A protein surface rich in methionine, leucine and tyrosine poses a problem of fit: its nonpolar side chains offer area to bury, but few directional bonds to fix a partner in place. The target here, a histidine kinase from Bacillales (possibly a single domain of it), presented such a surface, largely helical and bordered by glutamates and polar loops.

Target sequence: MDQAQKQEWYGQVASLCQSKAEEFAMLGYENVTAEEVWECVVSSYKEFPPLHRLVNDVLSLKPNKYMNYLMIQMYKNS

Starting nanobody (VHH): EVQVVESGGGLVQPGGSLRLSCAASGFTFSTSLYLLGWYRQAPGNQHERVAIIAKAGFKDYPDSVKGRFTISRDNAKNTGYLQMNSLKSEDTAVYYCAALVNLGGWHSYWGQGTQVTVSS

The two are predicted to dock like this:
């Protein structure tokens, strides 16, 4: 994944990622940052999706999916 | 060197309790720990997740241990814990602590394991 295009895409959804992090905090999942939401959402992409798909994936992210992402990182980075 | 080390395993009667500890060195829970997990493996089986606790404090357990096991952490002591109550013979396994940390990149550290045996 091209780092310059990844940064451009983050710029377009950063406020959505921040809103998602605040949603997580309201549900009791404090200390999740916008950047952590972003990295979770983009971790499954092999290619850059259409923007509407990215927006939908940020909006639909739930705490259990974020937790599964962390569990996958546990095994992947051992 | 970064590592996690389990302790507290042993032999216990069915219905008994044990508390496992997971001591970390080379990183600090409060600044770097993203996920702490307890896993177990019995002979002939694959690893089974038995508890996780995230940086945000969220905890999760599989149905097989829910209500009997409790994960916790003490950031000041740089140590995680697994309280195991109402132990059953099927809980017999080697228990592993694992830590997901960010130290300029993602790293996972797994301990060597501690044996828990539940037998009359």
């Amino acid at each position: 994944m091209d780092q310059a295009q990844k940064q451009e895409w983050y710029g377009q959804v950063a406020s959505l990622c921040q809103s998602k992090a605040e949603e997580f905090a309201m549900l009791g999942y404090e200390n999740v940052t916008a950047e952590e939401v972003w990295e979770c959402v983009v971790s499954s992409y092999k290619e850059f999706p259409p923007l509407h798909r990215l927006v939908n994936d940020v909006l639909s992210l739930k705490p259990n999916k974020y937790m599964n992402y962390l569990m996958i990182q546990m095994y992947k980075n051992s | 060197e970064v590592q996690v080390v389990e302790s507290g395993g042993g032999l216990v009667q069915p219905g008994g309790s044990l508390r496992l500890s997971c001591a970390a060195s080379g990183f600090t829970f409060s600044t770097s720990l993203y996920l702490l997990g307890w896993y177990r493996q019995a002979p002939g089986n694959q690893h089974e997740r038995v508890a996780i606790i995230a940086k945000a404090g969220f905890k999760d357990y599989p149905d097989s241990v829910k209500g009997r096991f409790t994960i916790s952490r003490d950031n000041a002591k740089n140590t995680g814990y697994l309280q195991m109550n109402s132990l059953k013979s099927e809980d017999t396994a080697v228990y592993y602590c694992a830590a997901l940390v960010n130290l300029g990149g993602w790293h996972s550290y797994w301990g060597q394991g501690t044996q828990v045996t539940v037998s009359s």

All structures and changes in binding described here were predicted, not measured. Residues are numbered sequentially along each chain, not by an antibody scheme.

At the start, the binder's L35, I52, A98 and L100 covered the target helix bearing M67, L70, M71 and M74. Binder K55 formed a salt bridge with target E36, while binder S108 hydrogen-bonded to the backbone near the helix's end. Each mutant was made from the incumbent, the best design so far, and compared with it.

## L35I and W106S

As a result of L35I and W106S, predicted affinity fell. In CDR1, L35 had rested against target L70, M71 and M74, and in CDR3, W106 had touched target N77. The mutant could not be placed reliably. Either the shifted branch of isoleucine or the loss of the indole ring may have loosened the fit.

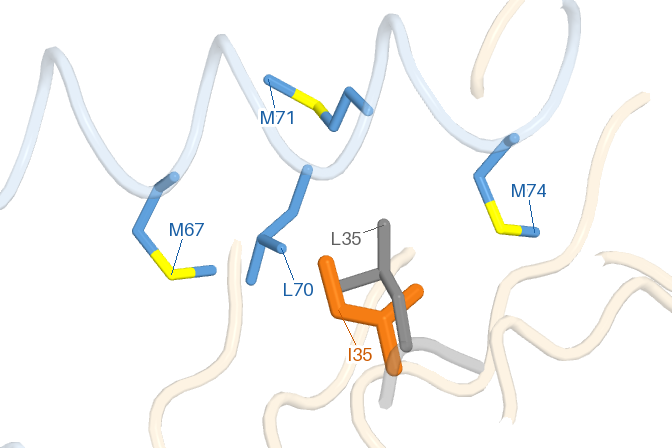
L35I is shown with the old side chain in gray, the new in orange, and target M67, L70, M71 and M74 in blue. These views use one predicted model apiece and draw its polar contacts as dashes; the text goes by what most predictions agree on, which may be fewer bonds.

## A54I and K55S

With A54I and K55S in CDR2, predicted affinity was about flat, and the incumbent stayed. Isoleucine reached beyond target M67 to Y29 and L70, while serine gave up the salt bridge to target E36. Binder N102 replaced Y34 as that glutamate's hydrogen-bond partner. Gains and losses may have cancelled.

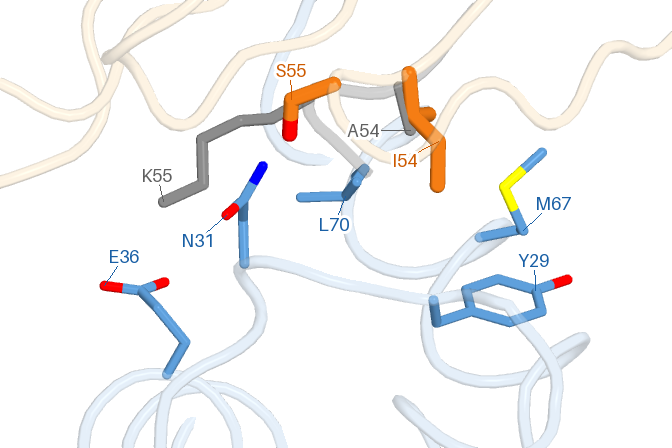
A54I and K55S are shown with target Y29, N31, E36, M67 and L70.

## L100V and S108I

Modelled binding after L100V and S108I appeared reduced. In CDR3, L100 had covered target L70, Q73 and M74, and S108 had hydrogen-bonded to the backbone of the latter two. No dependable structure emerged, but valine has less reach than leucine, and isoleucine lacks serine's hydroxyl.

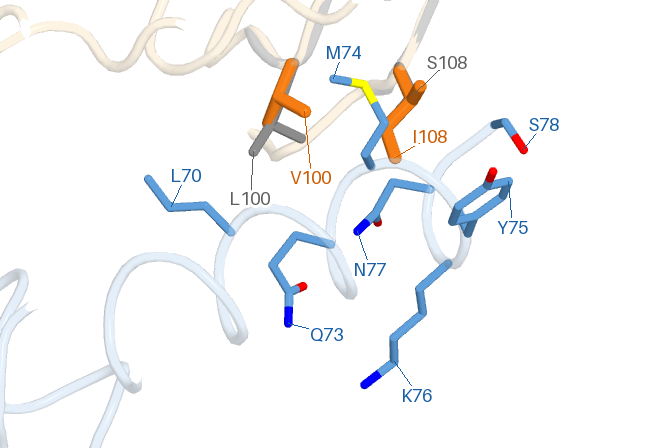
L100V and S108I are overlaid on the earlier pose, near target L70, Q73, M74 and N77.

## A54V and A99I

Relative to the incumbent, the mutant with A54V and A99I was predicted to bind about equally, and it was not kept. Valine added target L70 to the contact with M67, whereas binder position 99 still only grazed target M74. Binder K55 lost its hydrogen bond to target N31. The extra nonpolar bulk brought no evident net benefit.

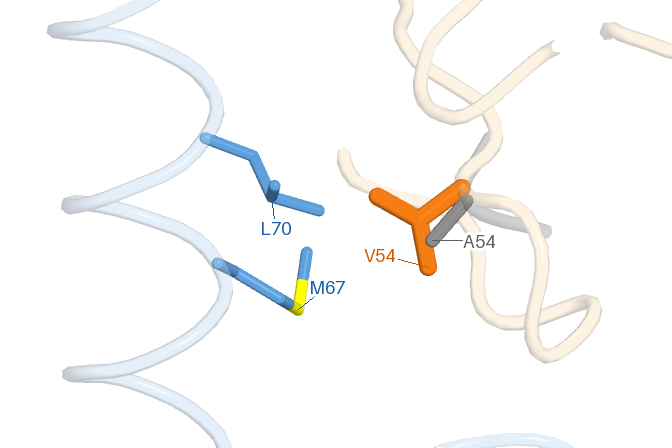
A54V is shown with target M67 and L70.

## A99V and S108N

A99V and S108N together cost predicted affinity, and the binding mode was uncertain. Since binder position 99 had just tolerated isoleucine, suspicion fell on S108N. Asparagine can form hydrogen bonds, but its larger amide may not have fitted where serine met the target backbone.

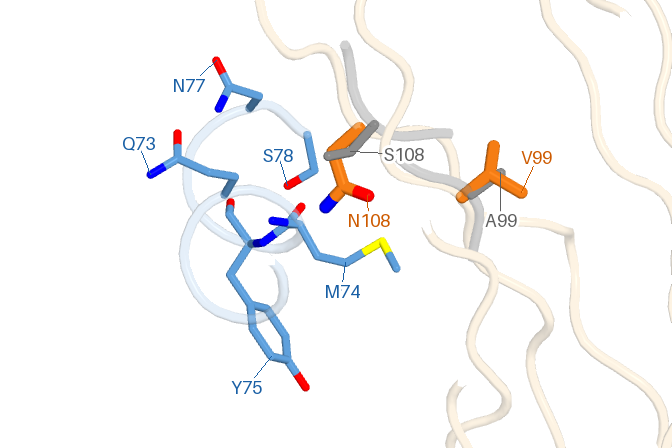
A99V and S108N are overlaid on the earlier pose, near target Q73, M74, N77 and S78.

## F58Y and L100F

For F58Y with L100F, computed affinity was down. In CDR2, F58 had lain against target Y29 and M67, where an added hydroxyl might be costly to bury. A rigid ring at binder position 100 might instead have crowded the target helix. Without a trustworthy structure, neither explanation could be preferred.

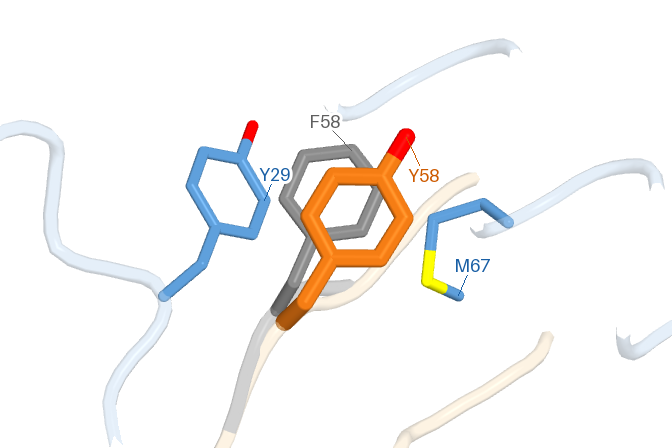
F58Y is overlaid on the earlier pose, beside target Y29 and M67.

## F58M and S108D

Binding after F58M and S108D looked weaker in the prediction, which gave no settled pose. Methionine kept binder position 58 nonpolar, though without a ring. Aspartate put a negative charge where serine had bonded to the target backbone, plausibly a poor match for the carbonyl oxygens at a helix's end.

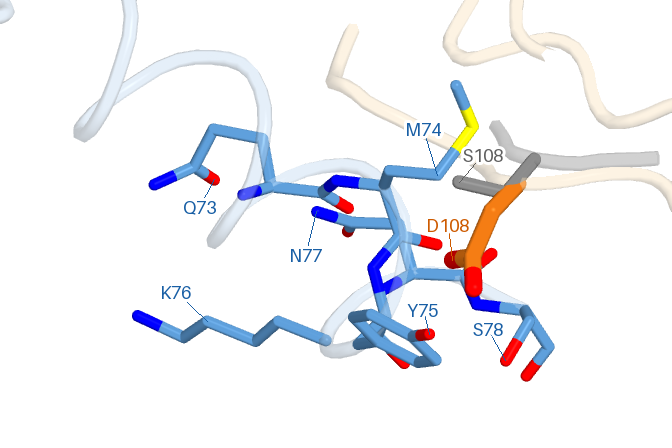
S108D is overlaid on the earlier pose, beside target Q73 through S78.

## N102R and H107K

Compared with the incumbent, the mutant with N102R and H107K was expected to bind better, and both CDR3 mutations were carried forward. Their own contacts did not explain this: before and after, position 102 had no steady partner and position 107 only brushed target N77.

The effect may have been indirect. Binder W106 gained a hydrogen bond to target Y69 and contact with L70, and binder S108 gained a bond to the backbone of target N77, although binder I52 parted from target M67.

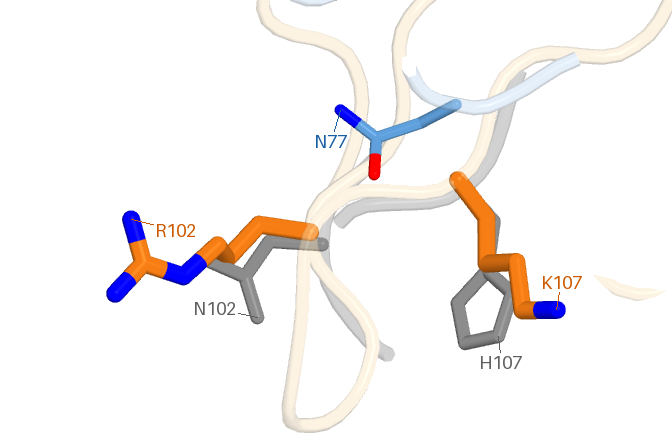
N102R and H107K are shown with target N77.

## L100F and S108Q

As a result of L100F and S108Q, modelled affinity declined. Binder L100 had fitted against target L70, Q73 and M74, and binder S108 had bonded to the backbone of target M74, N77 and S78. Both replacements were larger, suggesting crowding, although the mutant's contacts remained unresolved.

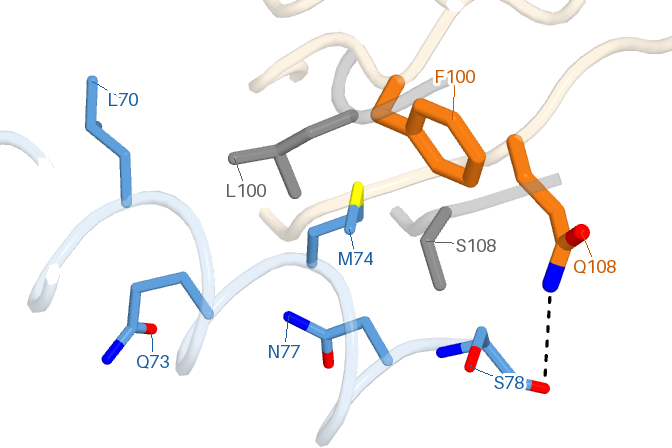
L100F and S108Q are shown with target L70, Q73, M74, N77 and S78.

## L35W and L100I

With L35W and L100I, predicted affinity was sharply down, and no convincing complex formed. The two binder leucines had shared target L70 and M74. Tryptophan added considerable bulk and isoleucine moved a branch toward the backbone, so both sides of this shared patch may have been distorted.

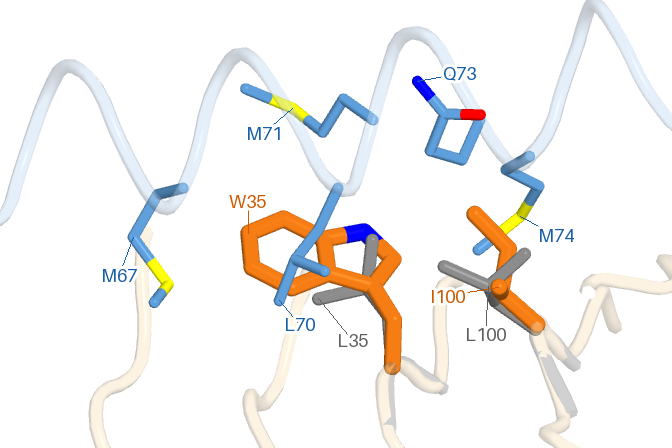
L35W and L100I are overlaid on the earlier pose, near target M67, L70, M71, Q73 and M74.

## A54T and K59I

Computed binding after A54T and K59I appeared improved, and this mutant became the incumbent. Threonine met target L70 where alanine had met M67, while binder position 59 had no steady target contact in either form. Nearby, binder I52 regained target M67, and binder F58 added target P63 and N64. CDR2 may have settled more closely, though neither mutation could be credited alone.

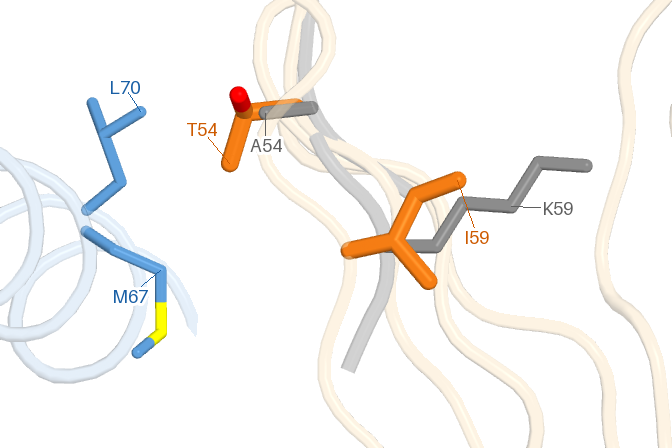
A54T and K59I are shown with target M67 and L70.

## L35F and L100V

Against the incumbent, the mutant with L35F and L100V was predicted to bind far worse. Its placement was uncertain, but enlarging one leucine and shortening the other apparently could not reproduce their fit around target L70, M71 and M74. Shape seemed to matter beyond nonpolar character.

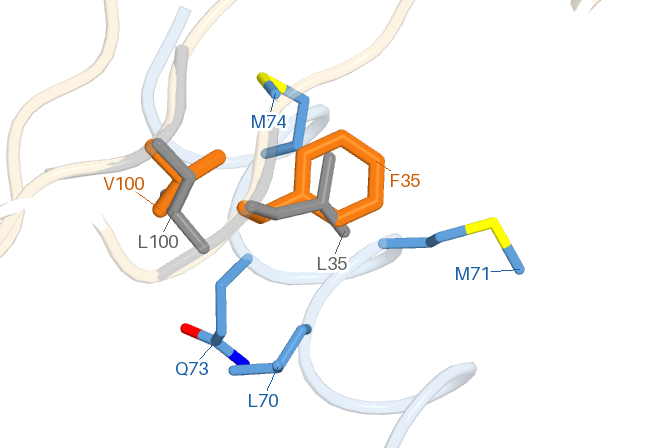
L35F and L100V are overlaid on the earlier pose, near target L70, M71, Q73 and M74.

## F58L and W106Y

F58L and W106Y brought a gain in predicted affinity, and both were retained. Leucine kept target Y29, P63 and M67 but released N64. Tyrosine kept target Q73 and N77 but released Y69 and L70. Smaller side chains may have eased the fit, but the contacts alone did not account for the gain.

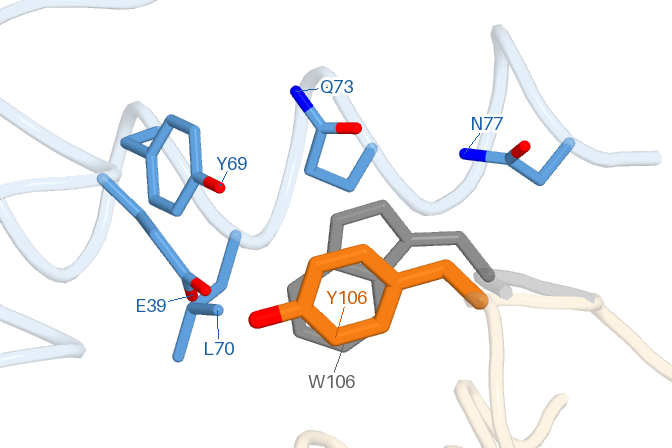
W106Y is shown with target E39, Y69, L70, Q73 and N77.

## K55S and S108E

For K55S with S108E, modelled affinity was steeply down, with no reliable structure. Serine could not replace lysine's salt bridge to target E36, and glutamate brought length and charge where binder S108 had bonded to the backbone of target M74. K55S had been tolerated alongside A54I, making S108E the likelier cause, though both may have contributed.

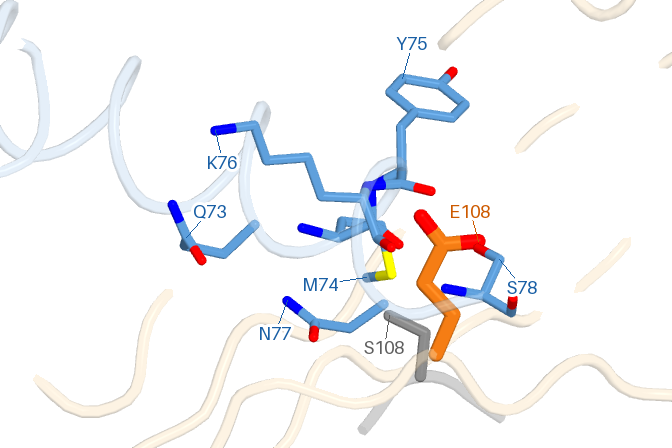
S108E is overlaid on the earlier pose, beside target Q73 through S78.

## L35V and T54N

Predicted binding after L35V and T54N appeared greatly reduced, and the nanobody adopted a different pose. Valine touched target M67 and M71, losing leucine's hold on L70 and M74. Binder position 54 moved from target M67 and L70 to Y29. The shorter side chain at position 35 may have failed to anchor the original arrangement.

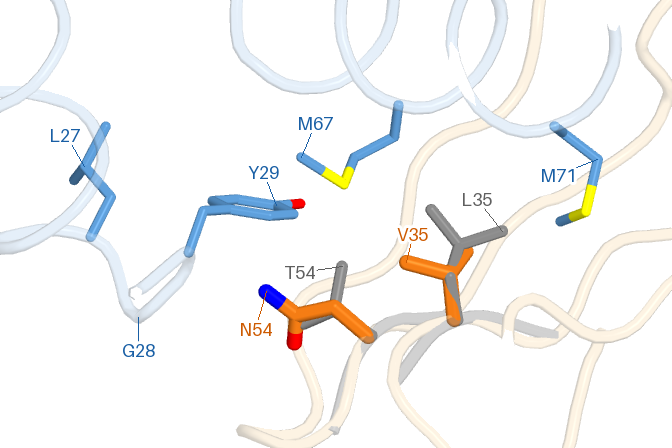
L35V and T54N are shown with the old binder overlaid on the new pose, near target Y29, M67 and M71.

## A56L and A98F

Relative to the incumbent, the mutant with A56L and A98F was expected to bind much more weakly. Binder A56 had sat against target Y29, and binder A98 against target M74. Where a methyl group already reached the target, larger groups probably lacked room, although no dependable structure confirmed a clash.

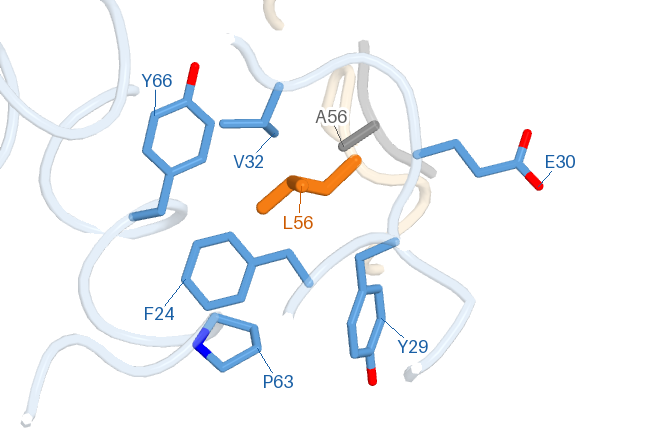
A56L is shown with target F24, Y29, E30, V32, P63 and Y66.

## T54N and L58M

As a result of T54N and L58M, predicted affinity rose, and both were kept. Asparagine preserved threonine's contacts with target M67 and L70. Methionine retained target Y29 and P63, left M67, and reached F24 and Y66. Its flexible, sulfur-bearing chain plausibly suited these aromatic rings, though its effect was not isolated. The tolerance of T54N here also pointed to L35V as the liability in their earlier pairing.

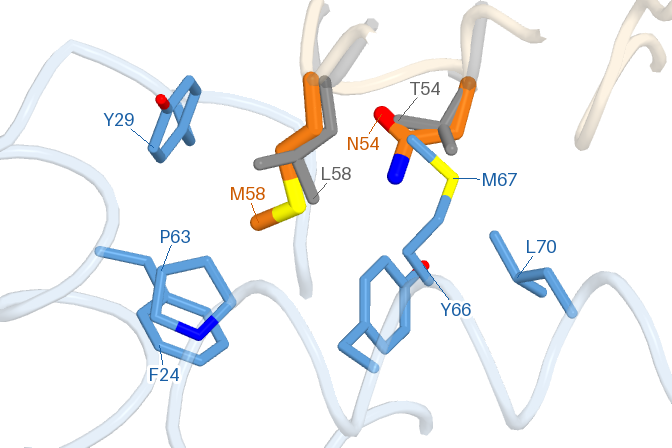
T54N and L58M are shown with target F24, Y29, P63, Y66, M67 and L70.

## The resulting design

The best design carried A54N, F58M, K59I, N102R, W106Y and H107K. It was predicted to bind far better than the start, with moderate confidence in its interface.

Final sequence: EVQVVESGGGLVQPGGSLRLSCAASGFTFSTSLYLLGWYRQAPGNQHERVAIINKAGMIDYPDSVKGRFTISRDNAKNTGYLQMNSLKSEDTAVYYCAALVRLGGYKSYWGQGTQVTVSS

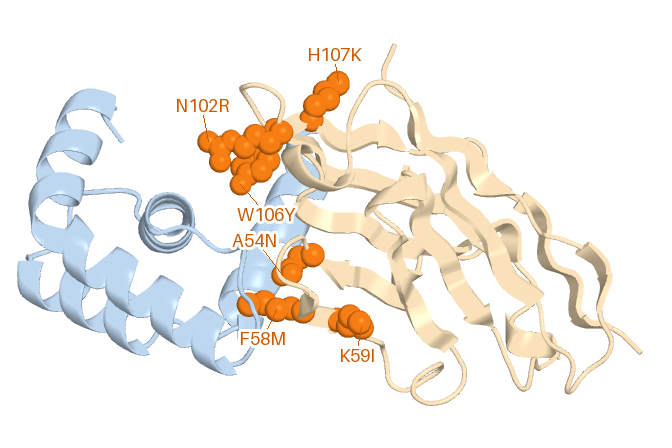
The whole final complex is shown with the target in pale blue, the binder in pale orange, and side chains that differ from the start as orange spheres.

The predictions favored a binder with leucines at 35 and 100 over target L70 and M74, and a small hydrogen-bonding serine at 108 against the end of the helix. Every mutant that altered one of these ranked lower, although each carried a second mutation. Around them, binder I52 covered target M67 and M71, and framework Y39 and W110 covered target M74 and Y75.

The margins allowed more freedom. Binder position 54 accepted several small or medium side chains, and the preferred designs had leucine or methionine at 58, near target Y29, and tyrosine at 106. In the final model, binder K55 and R102 formed salt bridges with target E36 and E39 respectively, though neither was shown to be essential. The predictions argued against reshaping the two central leucines, placing bulk or negative charge at 108, or enlarging the alanines at 56 and 98 together.